Biochemist: The target is a PLAT domain-containing protein from Paenibacillus terrae.

Target sequence: MCFNMSHNYYATIYTSNVNNAGTDDDVYIQLIGTQGTEGDWYLDYDTNNDFEQGYIDTYILEAQKYIGPIKEILLYVKPTNKKSPDWRVDFIDIFTIYNGELSSQRFNVNTWIKSSDDNENYYLIDQYSTKSNNKTKVSSTTKVNKYGHGYKR

Starting minibinder: QRSFFSFSFMSPEEKKELKKIFQEVNKILKEARQNGEITLEEMKNDIIALILALARLEEENQQ

The two are predicted to dock like this:
């Protein structure tokens, strides 16, 4: 018998270890699962400088329900009056426990998350196989607008 | 008094304490990685171990 409809996901975000990779912008994440979508979460711990160069930060993502394995992550930043607006992310690990078993999914980001007020830069990261011979999944990252239109060029 | 470790009924204060635990773990793992003391795969495994430990505490408190 379940007394609580909520369900925890955990995101570990690996900021790249390159110059100026960190950000002072507000960071947001949404999870798109096989059984629903949850978020958006504002990723903030009150007492730390989150998302500095080379940092690895883990956040609890409290969802209203289990939404299955995650298909895609929507990642974006909103500008602040602070400096250091752009952010480079290597990858994100998503963990959850369902039916007593932990799952771990890695999403390769490998790009700059640009801060912009023009079109609100949103980055959609999926797990997608290229040249996989049954061993390795390769994620792709596509810049989209709020309504999911991918950018080319 | 409610169990301090029950995640099914966590108060806002208990959730804040859990976030502080993850903040401290993040700091420790980051320093270990920067010092060359741990690999990225070892960090992932330590995070997994923490998550499993917290889930066991929640399960025990619900029984």
């Amino acid at each position: 018998m379940c007394f609580n409809m909520s369900h925890n996901y955990y995101a570990t975000i690996y900021t790249s270890n390159v110059n100026n990779a960190g950000t002072d912008d507000d960071v947001y994440i949404q999870l798109i699962g096989t059984q629903g979508t949850e978020g958006d979460w504002y990723l903030d711990y009150d007492t730390n400088n989150d998302f500095e160069q080379g940092y690895i930060d883990t956040y609890i993502l409290e969802a209203q329900k289990y939404i299955g394995p995650i298909k895609e992550i929507l990642l974006y930043v909103k500008p602040t009056n602070k400096k250091s607006p752009d952010w480079r992310v290597d990858f994100i690990d998503i963990f959850t426990i369902y039916n007593g078993e932990l799952s771990s999914q890695r999403f390769n980001v490998n790009t700059w998350i640009k801060s912009s007020d023009d079109n609100e830069n949103y980055y959609l990261i999926d797990q997608y196989s290229t040249k996989s011979n049954n061993k390795t999944k390769v994620s792709s990252t596509t810049k989209v607008n709020k309504y999911g239109h991918g950018y080319k060029r | 008094q409610r169990s301090f470790f029950s995640f099914s009924f966590m108060s806002p204060e208990e959730k804040k304490e859990l976030k502080k635990i993850f903040q401290e773990v993040n700091k420790i793992l980051k320093e270990a990685r920067q010092n060359g003391e741990i690999t990225l795969e070892e960090m992932k495994n330590d995070i997994i171990a923490l998550i499993l430990a917290l889930a066991r505490l929640e399960e025990e408190n619900q029984q």

Structural biologist: Every structure and effect we discuss is a prediction, and none rests on a binding measurement.

Biochemist: Take K30W with L40W. The binder's K30 hydrogen-bonds to and lies against target Y55, while L40 rests on target Y14 and F91. What happens?

Structural biologist: The pair is predicted to diminish binding sharply. No reliable pose emerges, so I can only suppose that one tryptophan or both are too bulky. We keep the starting design as the template.

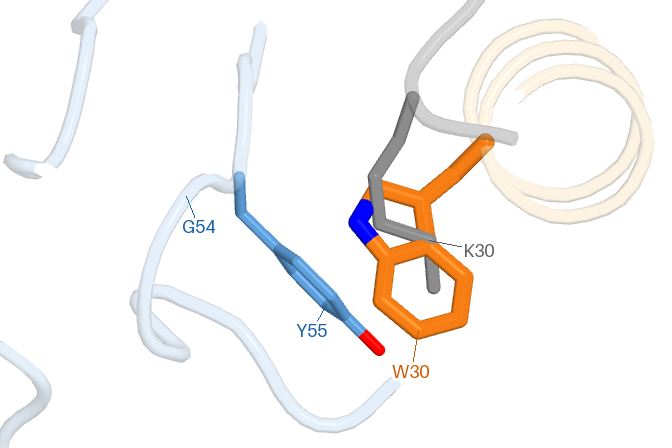
Binder change K30W near target G54 and Y55, with the old side chain gray, the new one orange and target residues blue. Only one of the repeated predictions is pictured each time, with dashes for its possible hydrogen bonds; the text follows the consensus of the predictions, so the two can differ.

Biochemist: What about F22Y with L40I? F22, in the binder's first helix, sits against target Y10, T58 and I60, and L40 against Y14 and F91.

Structural biologist: Predicted affinity is far lower, and the binder cannot be placed with confidence. Burying a hydroxyl at 22 or branching the side chain near the backbone at 40 could each be costly.

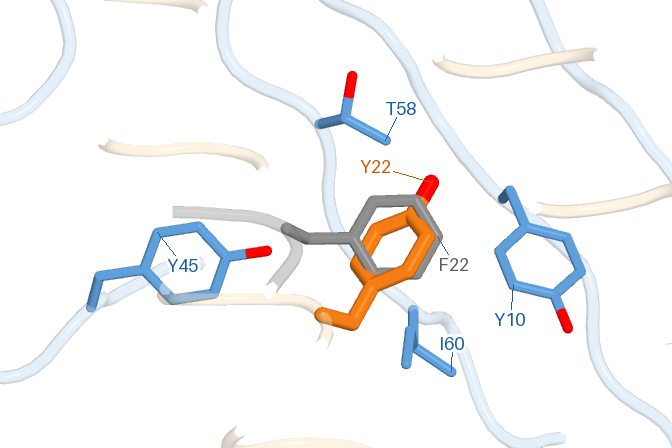
Binder change F22Y with target Y10, Y45, T58 and I60.

Biochemist: And R33Y with K44Y? R33 has no lasting contact. K44, in the second helix, touches target F95, hydrogen-bonds to S104 and lies near R106.

Structural biologist: Together they are predicted to boost binding greatly, and this becomes the template. Y33 reaches target I56, while Y44 keeps the F95 and S104 contacts without putting a positive charge beside R106. The pose shifts too: binder K30 gains salt bridges to target D50 and D57 and a hydrogen bond to the N49 backbone, while binder L18 and K19 leave target I60 and Y45. Added packing and reduced repulsion probably help, though I can't divide the credit.

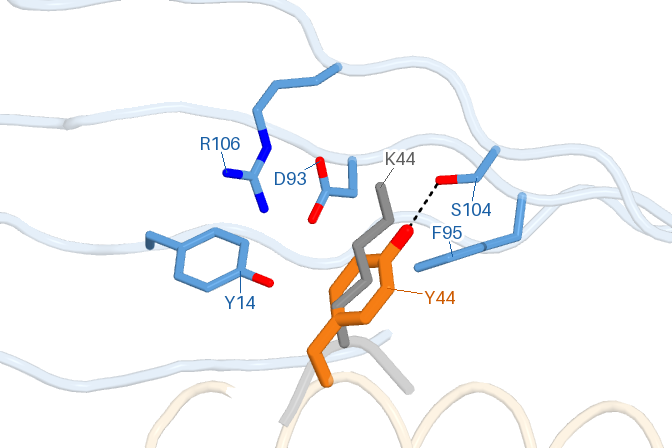
Binder change K44Y with target Y14, D93, F95, S104 and R106.

Biochemist: Now L40F with L52I, both in the second helix. These leucines currently touch target Y14 and L102, respectively.

Structural biologist: That design is inferior by the score. F40 adds target I56 and I52 retains L102, but binder Y33 moves from I56 to Y55, Y44 trades F95 for T12, and K30 loses its bridge to D50. The larger ring may be displacing its neighbors.

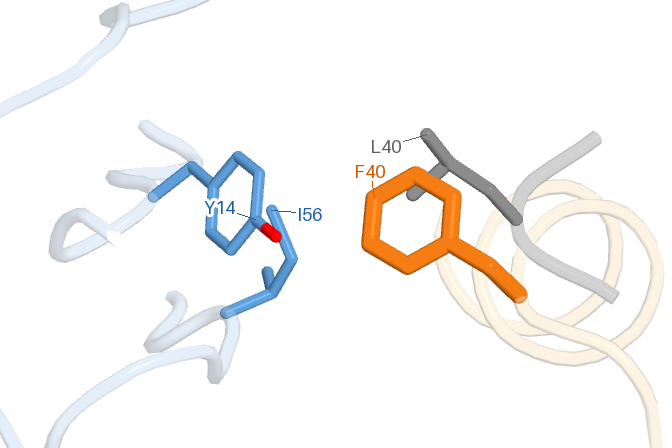
Binder change L40F with target Y14 and I56.

Biochemist: Suppose L52I, at that L102 contact, comes with F7L, in the binder's N-terminal loop, where F7 has no steady partner.

Structural biologist: This is predicted to be very damaging. L7 finds no partner and I52 still touches L102. Despite new packing elsewhere, binder I48 loses target L102 and I51 loses I97. Isoleucine favors helices less than leucine and may unsettle this stretch, but neither design tests it alone.

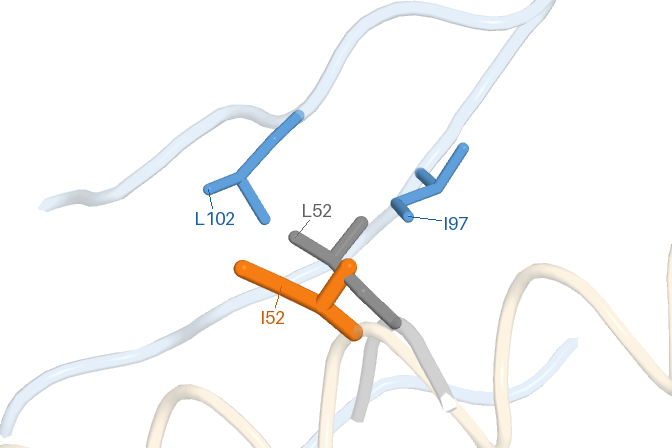
Binder change L52I with target I97 and L102.

Biochemist: How do S3D and Q23Y fare? S3 makes no regular contact, and Q23, in the first helix, leans on target Y45.

Structural biologist: Predicted affinity is higher, so both enter the template. Y23 lies against target Y45, Y59 and I60 and hydrogen-bonds to the I60 backbone, although binder N26 eases off target T58. D3 stays free. Tyrosine's broad ring and polar tip suit this site and offer the likelier explanation.

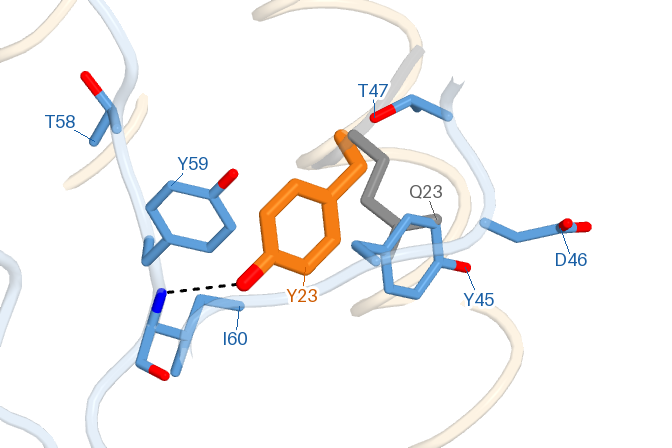
Binder change Q23Y with target Y45, Y59, I60 and nearby residues.

Biochemist: What of R2E and S8G, at loop positions with no consistent hold on the target?

Structural biologist: They are predicted to be tolerated, with no real gain, and the template stands. Neither new residue engages the target, which may be why even a charge reversal matters little.

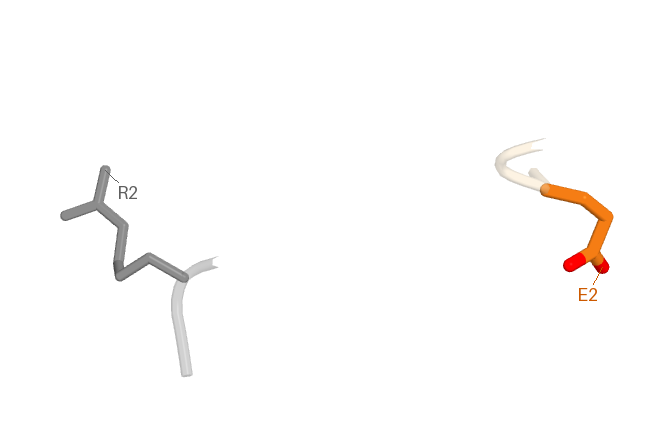
Binder change R2E, with no target residue close enough to draw.

Biochemist: F5L and F9M replace rings in the same loop, neither steadily in contact.

Structural biologist: Predicted affinity is about the same, and we keep neither change. Leucine and methionine are equally unattached, so those rings seem to contribute little in this template.

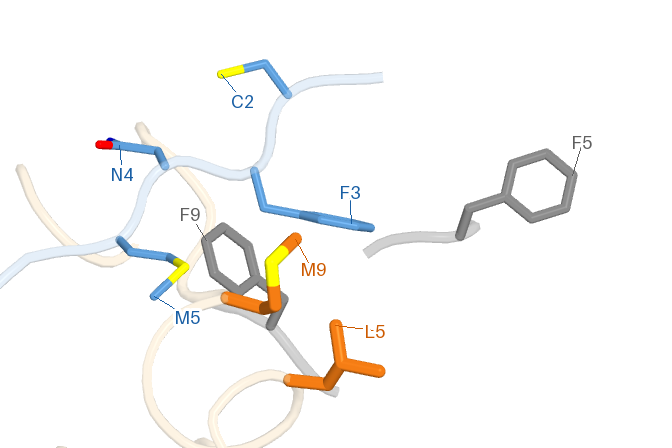
Binder changes F9M and F5L with target C2, F3, N4 and M5.

Biochemist: Then F9L, with R56E in the second helix? Neither original residue has a stable target partner.

Structural biologist: By the score it is level with the template, which stays. L9 and E56 find no partners either. Binder F7, S8 and I47 pick up target N8, S6 and F95, respectively, without evident benefit.

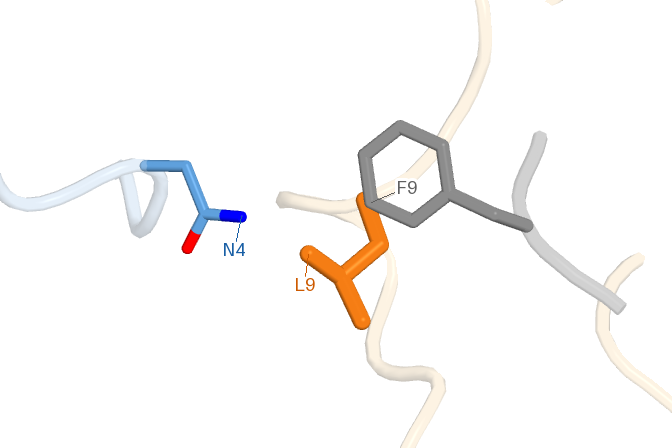
Binder change F9L with target N4.

Biochemist: Consider F22W and K30L. F22 sits on target Y10, T58 and I60. K30 bridges to D50 and D57, bonds to the N49 backbone and lies along Y55.

Structural biologist: Predicted affinity is much lower, with no trustworthy pose. Leucine cannot make those salt bridges, and tryptophan may not fit where phenylalanine does. Either could be responsible.

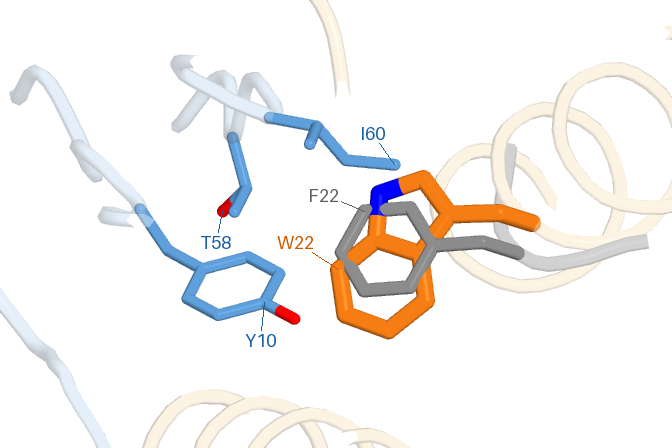
Binder change F22W, overlaid on the template's pose, with target Y10, T58 and I60.

Biochemist: What do F4S and E58I do? F4 is unengaged in the loop, and E58, in the second helix, hydrogen-bonds to target N8.

Structural biologist: They are predicted to be advantageous, and we carry both forward. I58 only grazes N8, but S4 settles against target H7. Binder F5 now meets target I97, and binder S6 hydrogen-bonds to the target's own S6, while binder K19 lets go of target I60. Perhaps a smaller residue at 4 lets the loop lie closer, though I58 could also contribute.

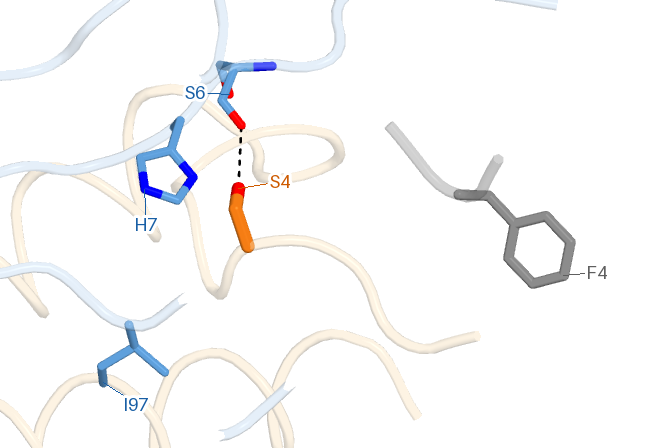
Binder change F4S with target S6, H7 and I97.

Biochemist: F22Q and L40N put amides where the binder touches target Y10, T58 and I60, and target Y14.

Structural biologist: They are predicted to diminish binding severely. Q22 merely brushes target T58 and Y59, and N40 has no steady contact. The pose shifts, and binder F5 and S6 lose their new holds. Polar amides probably replace the nonpolar packing poorly.

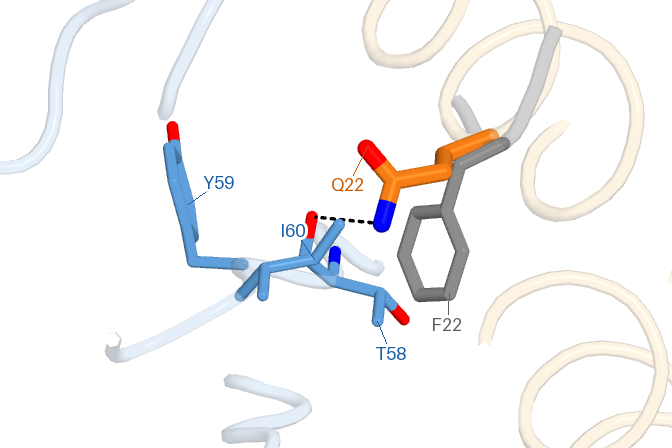
Binder change F22Q with target T58, Y59 and I60.

Biochemist: What if F22L comes with N26F? F22 covers target Y10, T58 and I60, while N26, a helical turn away, hardly reaches T58.

Structural biologist: The result is far inferior by the score. F26 takes over Y10, T58 and I60, and L22 keeps only I60. In the loop, binder S6 loses contacts with target S6 and H7, and F7 leaves I60. A ring apparently can't serve the same patch from another position without disturbing the wider fit.

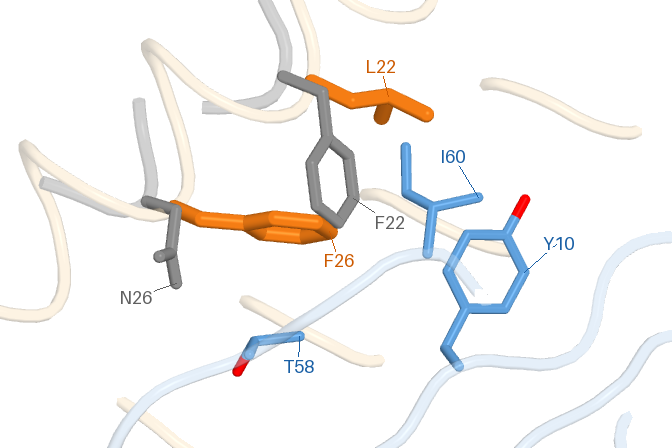
Binder changes F22L and N26F with target Y10, T58 and I60.

Biochemist: And F7S with Y33H? In this template F7 lies against target N8, I60 and E62, and Y33 against I56.

Structural biologist: The combination is predicted to be highly damaging. Neither replacement holds a contact, the binder shifts, and its F5 and S6 lose their grip on target I97 and S6. Both changes remove hydrophobic surface, a plausible cause.

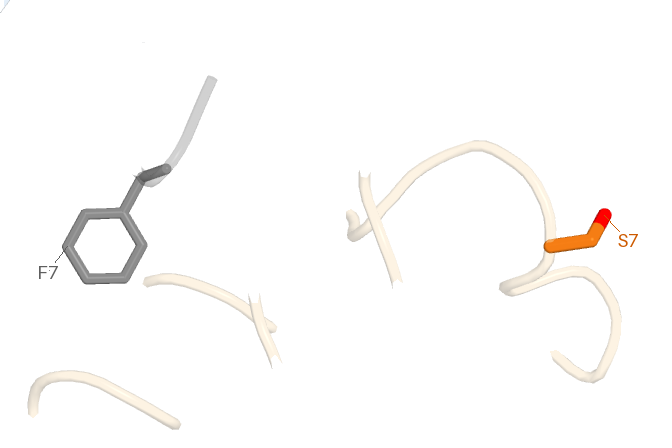
Binder change F7S, with no target residue close enough to draw.

Biochemist: How about F22N and Y33M, replacing the rings on target Y10, T58 and I60 and on target I56?

Structural biologist: Predicted affinity is far lower, and no dependable pose forms. Asparagine seems too small and polar to stand in for F22, though methionine may share the blame.

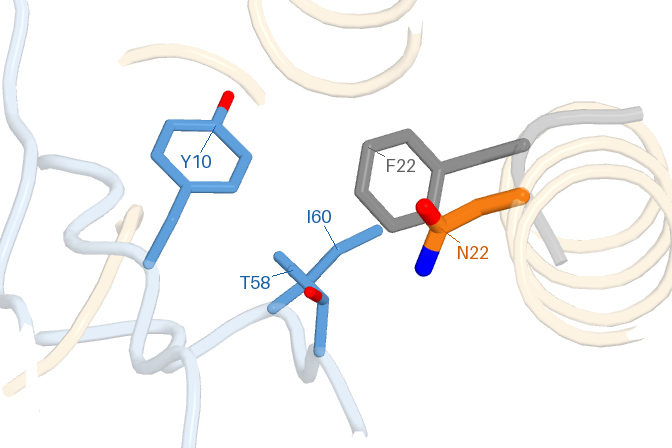
Binder change F22N, overlaid on the template's pose, with target Y10, T58 and I60.

Biochemist: Take S4K with Q34L. S4 touches target H7, and Q34, in the first helix, touches target Y55.

Structural biologist: These are predicted to be tolerated, leaving the template in place. L34 keeps Y55. K4 loses H7, but binder D3 hydrogen-bonds to it instead, and binder I51 slips off target I97. The packing of S4 itself thus seems dispensable.

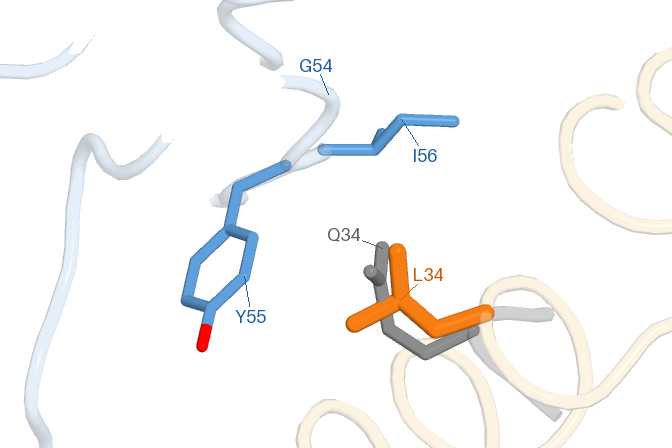
Binder change Q34L with target G54, Y55 and I56.

Biochemist: And Q1A with Q34R? Q1 has no regular partner, and Q34 rests on target Y55.

Structural biologist: Predicted affinity is essentially unchanged, so neither is adopted. A1 is free and R34 still lies on Y55. That contact appears to accept polar, nonpolar and charged side chains alike.

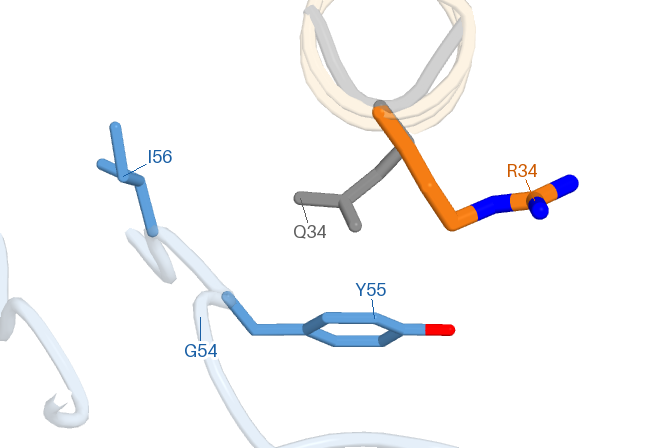
Binder change Q34R with target G54, Y55 and I56.

Biochemist: Which design comes out best overall?

Structural biologist: The template carrying S3D, F4S, Q23Y, R33Y, K44Y and E58I. Its interface is confidently modelled, and its predicted affinity is far higher than at the start.

Its sequence is: QRDSFSFSFMSPEEKKELKKIFYEVNKILKEAYQNGEITLEEMYNDIIALILALARLIEENQQ

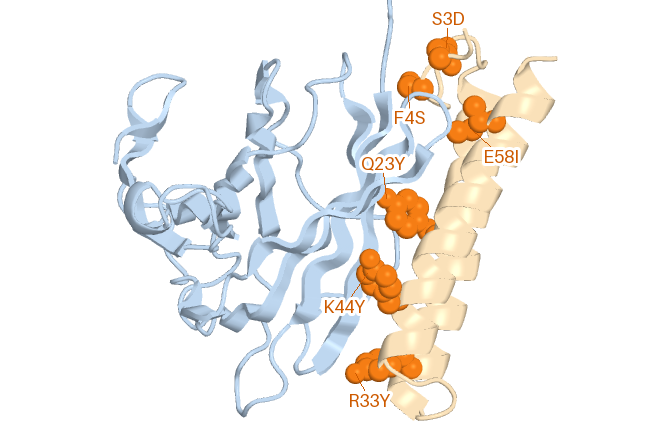
The final complex, with the target pale blue, the binder pale orange and side chains that differ from the start as orange spheres.

Biochemist: So what does this target want from a binder?

Structural biologist: The predictions favor hydrophobic and aromatic side chains across its strands, with polar contacts alongside. On the first helix, that means phenylalanine at 22 against target Y10, T58 and I60, tyrosine at 23 by Y45, Y59 and I60, and tyrosine at 33 on I56. Lysine at 30 complements target D50 and D57, as lysines at 15 and 19 do E62.

On the second helix, they favor leucine at 40 on target Y14 and an uncharged tyrosine at 44 by F95 and S104. The aliphatic I47, I48, I51 and L52 together cover target F95, I97 and L102. The loop does best with phenylalanine at 7, while binder positions 1, 2, 9, 34 and 56 look permissive.

They argue against replacing F22 or L40, removing the rings at 7 and 33 or the charge at 30, putting isoleucine at 52, and placing a positive charge near target R106. Because every change comes paired with another, these preferences for single positions remain inferences.